Designing a minibinder for a DUF1491 family protein

The target is a small protein of the DUF1491 family. Its binding site combines a largely hydrophobic helix face with the N-terminal loop, neighbouring strands and a loop near the C-terminus, with charged residues around the rim.

Target sequence: MSEPRVKAGIWVQMALRLGAADGRPGMLLHRGDEDAGGVLVLLRGRMGVVILSQTRDALGRPAWLRATGPDPVDDARADAYVEKQLRFDPDLWVVEFEAPDYLPPFEGTIL

Starting binder sequence: SMEEKVARLQELIKISEKQDMTSQFAAGMAKKAIIFYKEAVANGDSAEKIRSEEELVEFFLENFEQSVKDEQ

Structure prediction before any mutation:
């Protein structure tokens, strides 16, 4: 029996393609580990940046945490957060989407 | 046919929902691609728009099928 497992690099390619189709153009800011790297997602709008990190909800289902808090932060604070995370885990993928509504191009619970 | 491709992608989505976290997130994205296609058809959007949504579904299907092959 095959057990399909989507590699992190493929996930990132899929997210970027979905963003282009959804009117939320994206760009890759940092290439992580192709097989198992985690992902940070930056949502850029008029008021600054919100960063999403991977987590699980109370039922153990995949979810996104607003790692920088509910309000957008400026470039300096967003850059500092990403730089710190990459120092702890250089295997992270970092992608950014233009998202005026601060919603990603993909479905998912945002805590 | 696109109906067959959508059905196959839906099957891969069900499988991926039971796998690791990355696969579960990818399943959520693939669901949205299918929604875009079905809405474009239901709304009677232009042929160009419908073809664009078909290409998105095909892209997701190809990437999911490649991931299945790599795991074998």
């Amino acid at each position: 029996m095959s057990e399909p497992r989507v590699k992190a690099g493929i996930w990132v390619q899929m997210a970027l393609r979905l963003g282009a189709a959804d009117g939320r153009p994206g760009m890759l800011l940092h290439r992580g580990d192709e097989d198992a790297g985690g992902v940070l997602v930056l949502l850029r709008g008029r008021m600054g940046v919100v960063i999403l990190s991977q987590t699980r909800d109370a039922l153990g289902r995949p979810a996104w945490l607003r790692a920088t808090g509910p309000d957008p932060v400026d470039d300096a604070r967003a850059d500092a957060y990403v730089e710190k995370q990459l120092r702890f885990d250089p295997d992270l993928w970092v992608v950014e989407f233009e998202a005026p509504d601060y919603l990603p191009p993909f479905e998912g619970t945002i805590l | 046919s696109m109906e067959e491709k959508v059905a196959r992608l839906q099957e891969l989505i069900k499988i991926s929902e039971k796998q690791d976290m990355t696969s579960q997130f990818a399943a959520g994205m693939a669901k949205k691609a299918i929604i875009f296609y079905k809405e474009a058809v239901a709304n009677g959007d232009s042929a160009e728009k419908i073809r664009s949504e078909e290409e998105l579904v095909e892209f997701f299907l190809e990437n999911f099928e490649q991931s299945v092959k790599d795991e074998q």

The binder has 72 residues in three helices. Helix 2 lies across the target's Val6, Trp11, Met14 and Leu18, while helix 3 runs from the target's Arg17 toward its N-terminus. Nothing here is measured: the structures are predictions, and each outcome comes from comparing the computed interfaces of two designs. Each mutant is made from the best design so far, called the parent, and judged against it.

The first mutant, Gln19→Arg, leaves predicted affinity about the same. In the loop before binder helix 2, Gln19 only grazes the target's Glu3, Pro4 and Arg5. Arginine rests against Glu3 and hydrogen-bonds to the Pro4 backbone, but binder Glu71 loses its contact with Arg5, which may offset the gain. The starting design remains the parent.

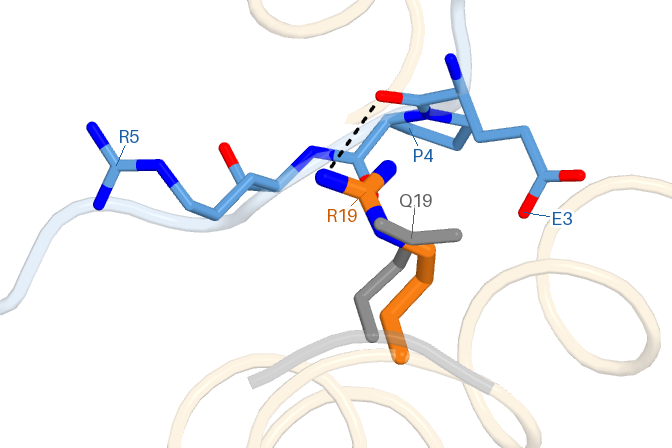
Gln19→Arg, with the old side chain in gray, the new one in orange and the target's Glu3, Pro4 and Arg5 in blue. Each close-up shows one of several predicted models, with close polar atoms joined by dashes; some don't hold up in repeat predictions, and the text doesn't count them.

With Ala26→Ile, computed binding goes down. Ala26 sits on helix 2 with its methyl group against the target's Val6. The mutant cannot be placed reliably on the target, so its contacts are unknown, but a branched side chain may be too bulky here.

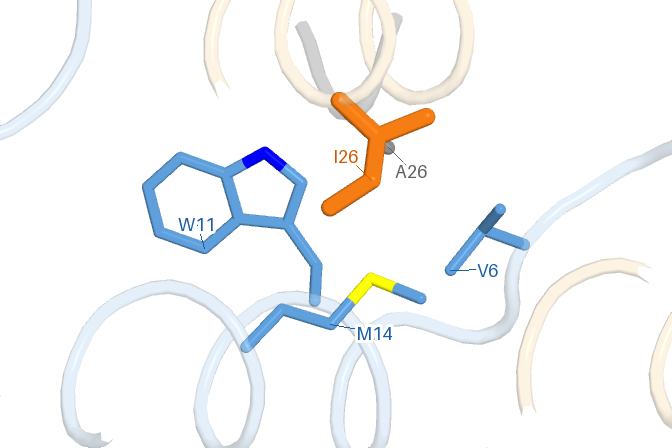
Ala26→Ile with the target's Val6, Trp11 and Met14.

Met29→Ile performs on a par with the parent in silico. From helix 2, either side chain touches the target's Trp11, Met14, Ala15, Leu18 and Phe106, suggesting that this patch accepts more than one hydrophobic shape. Other contacts shift, including the loss of a salt bridge from binder Lys32 to target Asp22. Methionine stays.

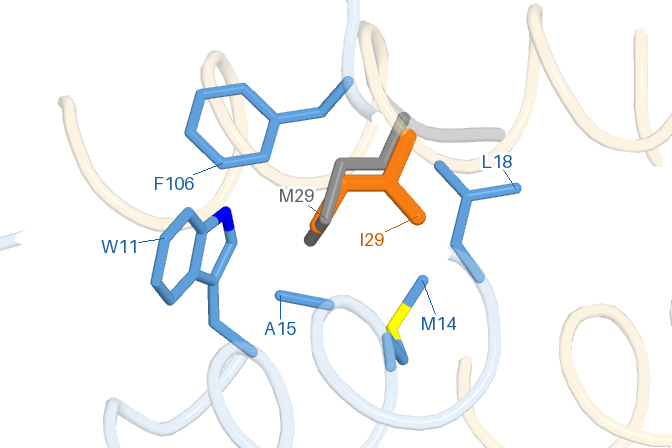
Met29→Ile with the target's Trp11, Met14, Ala15, Leu18 and Phe106.

When Asp20→Glu is paired with Ala26→Leu, predicted affinity decreases sharply. In the parent, loop residue Asp20 only brushes the target's Arg5, whereas Ala26 sits directly against its Val6. The mutant has no dependable pose. Crowding by leucine would fit the isoleucine result, although the two substitutions are not separated.

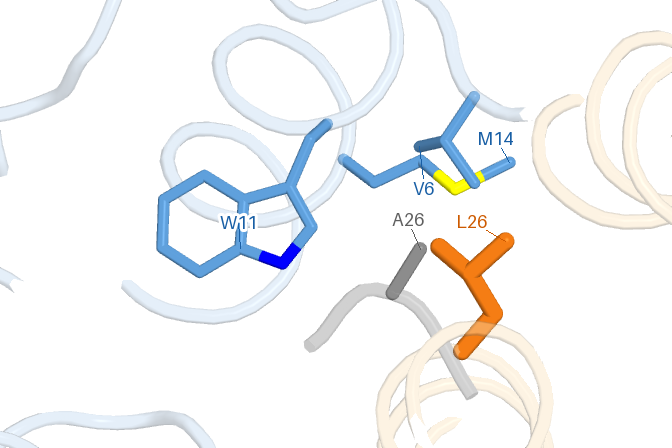
Ala26→Leu with the target's Val6, Trp11 and Met14.

Combining Phe25→His with Ala26→Leu is predicted to impair binding severely. Phe25, on helix 2, nestles among the target's Trp11, Gln54, Pro62, Ala63 and Trp64, a mostly nonpolar setting that may suit the smaller, more polar histidine poorly. The new pose is uncertain, however, and leucine could account for much of the loss. Neither double mutant is kept.

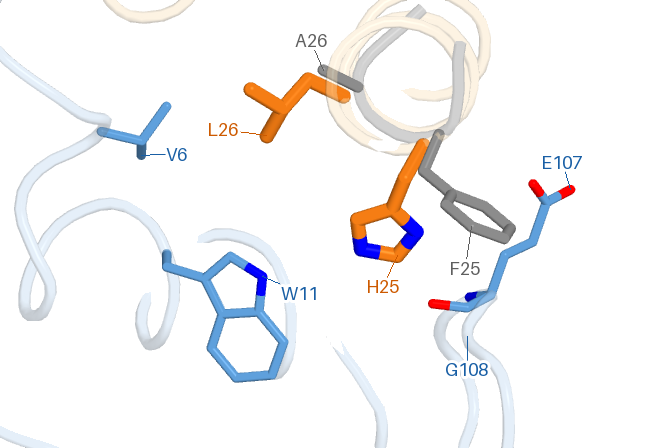
Phe25→His and Ala26→Leu with the target's Val6, Trp11, Glu107 and Gly108, the old binder overlaid on the new pose.

Glu71→Leu makes little difference to computed binding. At the end of helix 3, glutamate lies against the target's Arg5. Leucine keeps that contact and also reaches the target's Pro4, but the extra nonpolar contact apparently adds little, and the parent stands.

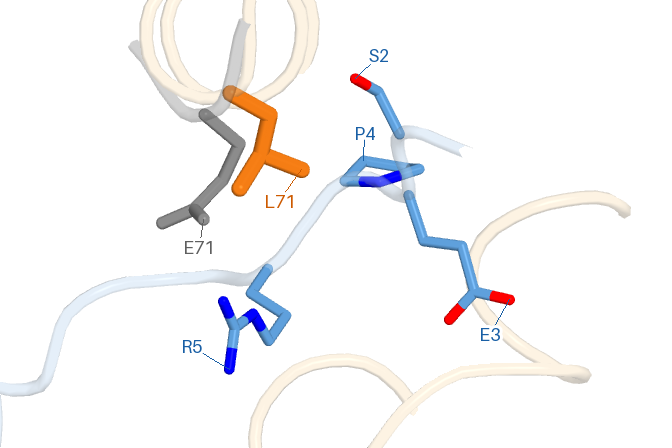
Glu71→Leu with the target's Ser2, Glu3, Pro4 and Arg5.

The Phe60→Gln mutant underperforms in silico. In this parent, the Phe60 ring extends from helix 3 to cover the target's Met14 and Leu18. A polar amide may replace that packing poorly, though the mutant gives no trustworthy pose to check.

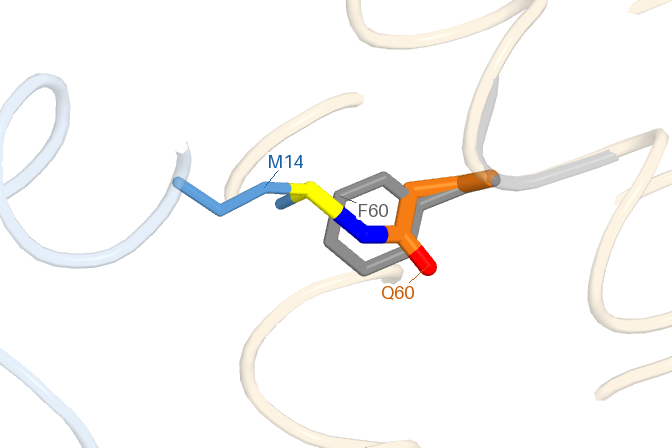
Phe60→Gln with the target's Met14, the old binder overlaid on the new pose.

With Met21→Phe and Gly28→Lys together, predicted affinity decreases. Both positions are on helix 2, where Met21 leans on the target's Arg56 and Gly28 scarcely reaches its Glu107. Either larger side chain might be hard to accommodate, but the mutant's placement is too uncertain to tell. The starting design is still the parent.

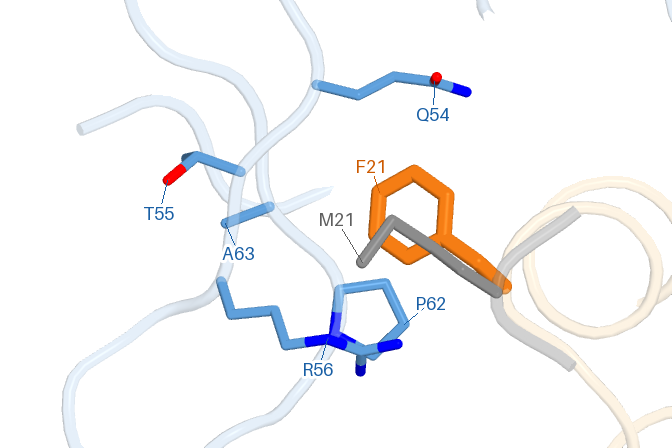
Met21→Phe with the target's Gln54, Thr55, Arg56, Pro62 and Ala63.

Met21→Asp together with Ile35→Arg is predicted to improve binding. Where methionine simply rested against the target's Arg56, aspartate forms a salt bridge with it and also touches Pro62. Farther along helix 2, Ile35 has no consistent partner, but arginine pairs with the target's Glu107. Matching these rim charges plausibly outweighs some packing lost elsewhere, though neither substitution can be credited alone. This mutant becomes the parent.

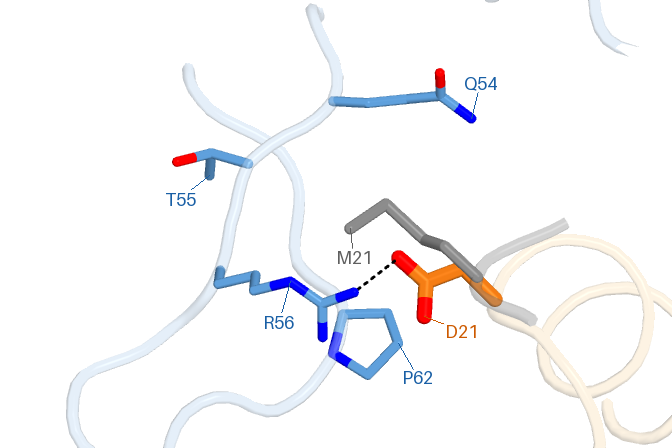
Met21→Asp with the target's Gln54, Thr55, Arg56 and Pro62.

With Thr22→Leu, computed binding goes up by a wide margin. Near the start of helix 2, threonine touches the target's Val6 and Trp11. Leucine instead fits against Ala8, Trp11 and Val39, and its backbone hydrogen-bonds to Trp11. The longer, nonpolar side chain probably fills a hydrophobic recess that threonine cannot. Binder Gln24 also regains a contact with target Pro62, and Leu22 is carried forward.

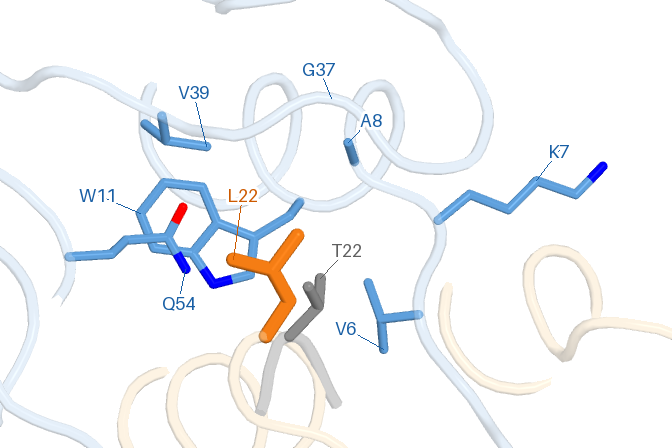
Thr22→Leu with target residues including Val6, Ala8, Trp11 and Val39.

The Glu71→Ala mutant outperforms this new parent in silico. Glu71 by now forms a salt bridge with the target's Arg5. Alanine gives that up, but sits against Pro4 and hydrogen-bonds through its backbone to Ser2. Binder Ser67 also gains a hydrogen bond to the Arg5 backbone, so a small side chain may let the end of helix 3 settle against the target's loop. Meanwhile, the target's Leu18 loses contact with binder Phe60 and meets Leu56 instead. Ala71 is kept.

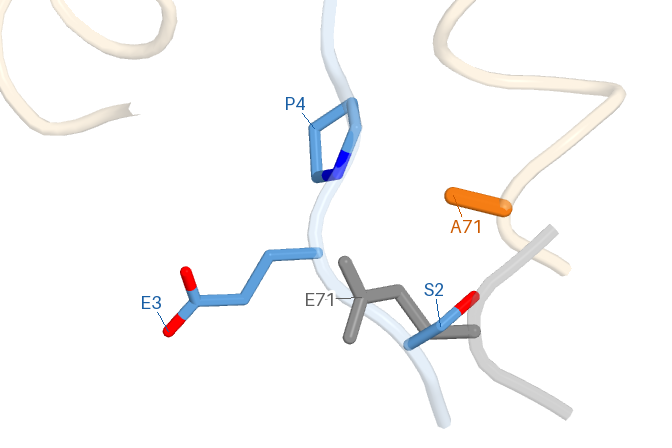
Glu71→Ala with the target's Ser2, Glu3 and Pro4, the old binder overlaid on the new pose.

After Ser16→Asp, predicted affinity holds steady. Serine on helix 1 makes only glancing contact with the target's Val6. Aspartate skims Pro4, Arg5 and Val6 without forming a salt bridge, and it is not adopted.

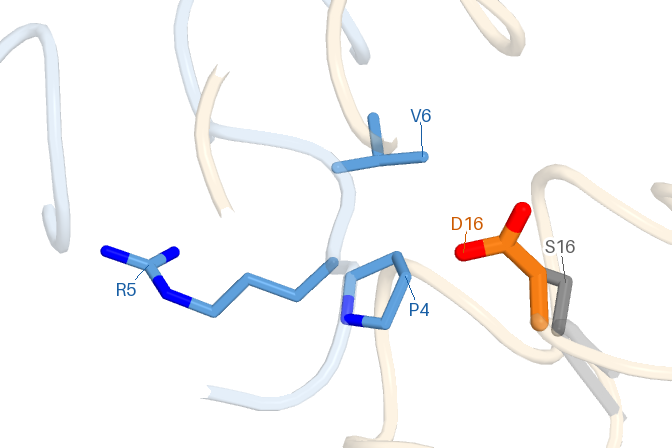
Ser16→Asp with the target's Pro4, Arg5 and Val6.

Asp21→Gln with Asn63→Val leaves computed binding roughly level. Glutamine trades the salt bridge to the target's Arg56 for hydrogen bonds to Gln54 and the Thr55 backbone, while still touching Pro62. On helix 3, valine meets the target's Ile10 and Met14 just as asparagine does. One set of polar contacts may stand in for another, though opposing effects of the two substitutions could also cancel. The parent is unchanged.

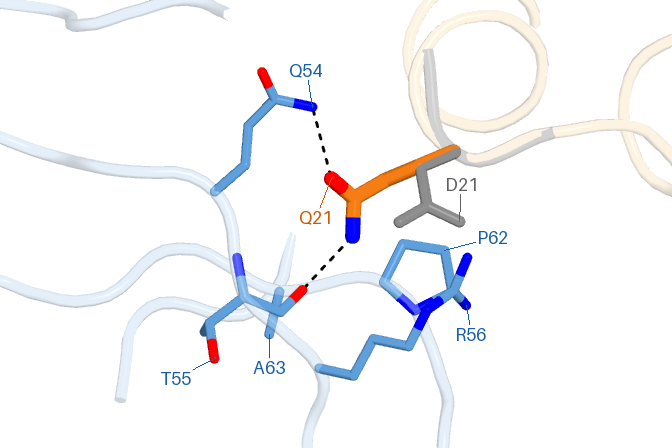
Asp21→Gln with the target's Gln54, Thr55, Arg56, Pro62 and Ala63.

Phe60→Asp is predicted to have little effect on binding. Both side chains touch the target's Met14. This is surprising after the loss with glutamine, but the parent is different now: its Phe60 no longer reaches the target's Leu18, and the improved interface elsewhere may make the ring dispensable. Phenylalanine is retained.

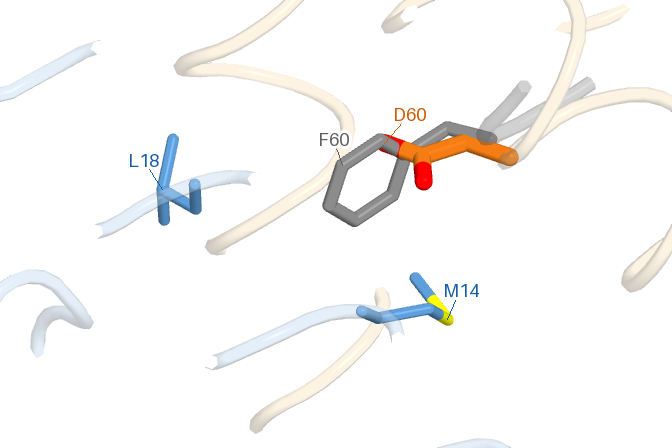
Phe60→Asp with the target's Met14 and Leu18.

With Ser16→Met, predicted affinity increases. Serine hardly reaches the target's Val6, and methionine only brushes Pro4, Arg5 and Val6, so the contacts do not explain the gain. Methionine favors helices more than serine or aspartate does and might support the binder's own fold. It joins the parent.

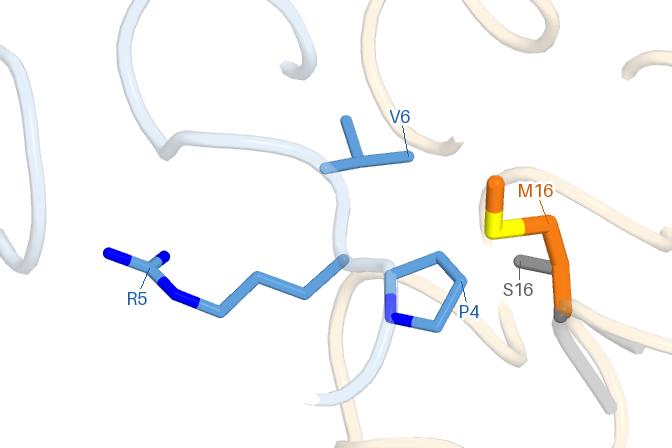
Ser16→Met with the target's Pro4, Arg5 and Val6.

Phe60→Ile roughly matches the parent in silico. Isoleucine preserves the contact with the target's Met14, again suggesting that an aromatic ring is unnecessary here in this background. The substitution is not carried forward.

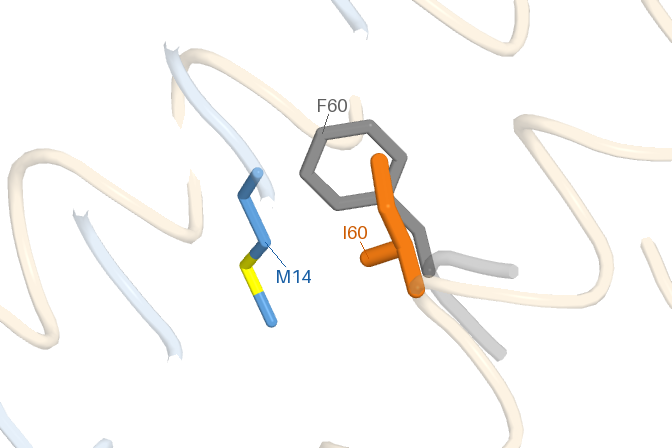
Phe60→Ile with the target's Met14.

The best design overall carries Ser16→Met, Met21→Asp, Thr22→Leu, Ile35→Arg and Glu71→Ala. It far outperforms the starting design in silico, and its interface is predicted with confidence.

Final binder sequence: SMEEKVARLQELIKIMEKQDDLSQFAAGMAKKAIRFYKEAVANGDSAEKIRSEEELVEFFLENFEQSVKDAQ

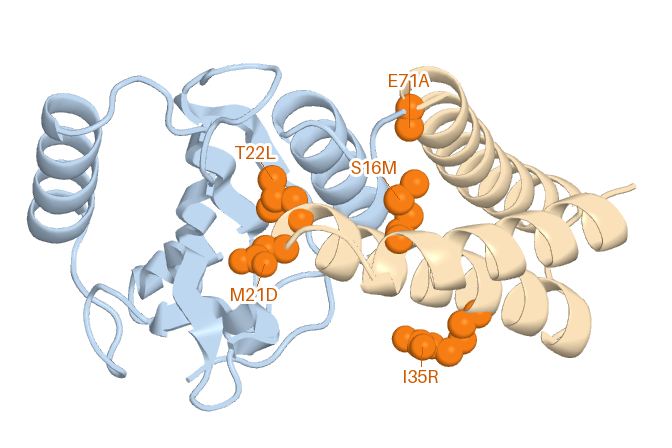
The final complex, with the target in pale blue, the binder in pale orange and side chains that differ from the start as orange spheres.

For this target, the predictions favor a hydrophobic core carried by binder helix 2. Leucine at position 22 fits against the target's Ala8, Trp11 and Val39. Phenylalanine at 25 meets the target's Trp11 and Trp64, and methionine or isoleucine at 29 covers the patch around its Met14 and Leu18. Position 26 is best left as alanine, since every mutant with a larger residue there has lower predicted affinity.

Around that core, the predictions favor complementary polar groups: binder Asp21 and Arg35, introduced as a pair, face the target's Arg56 and Glu107, and glutamine may also serve at 21. Alanine is preferred over glutamate at binder position 71, beside the target's N-terminal loop, and methionine at 16, for less clear reasons. Binder Phe59 and Phe64 add packing from helix 3 around the target's Met14, while position 60 tolerates change in the improved parents. The things to avoid are bulk at 26, the combination of Phe21 and Lys28, and a polar replacement for Phe60 while the rest of the interface is still modelled as weaker.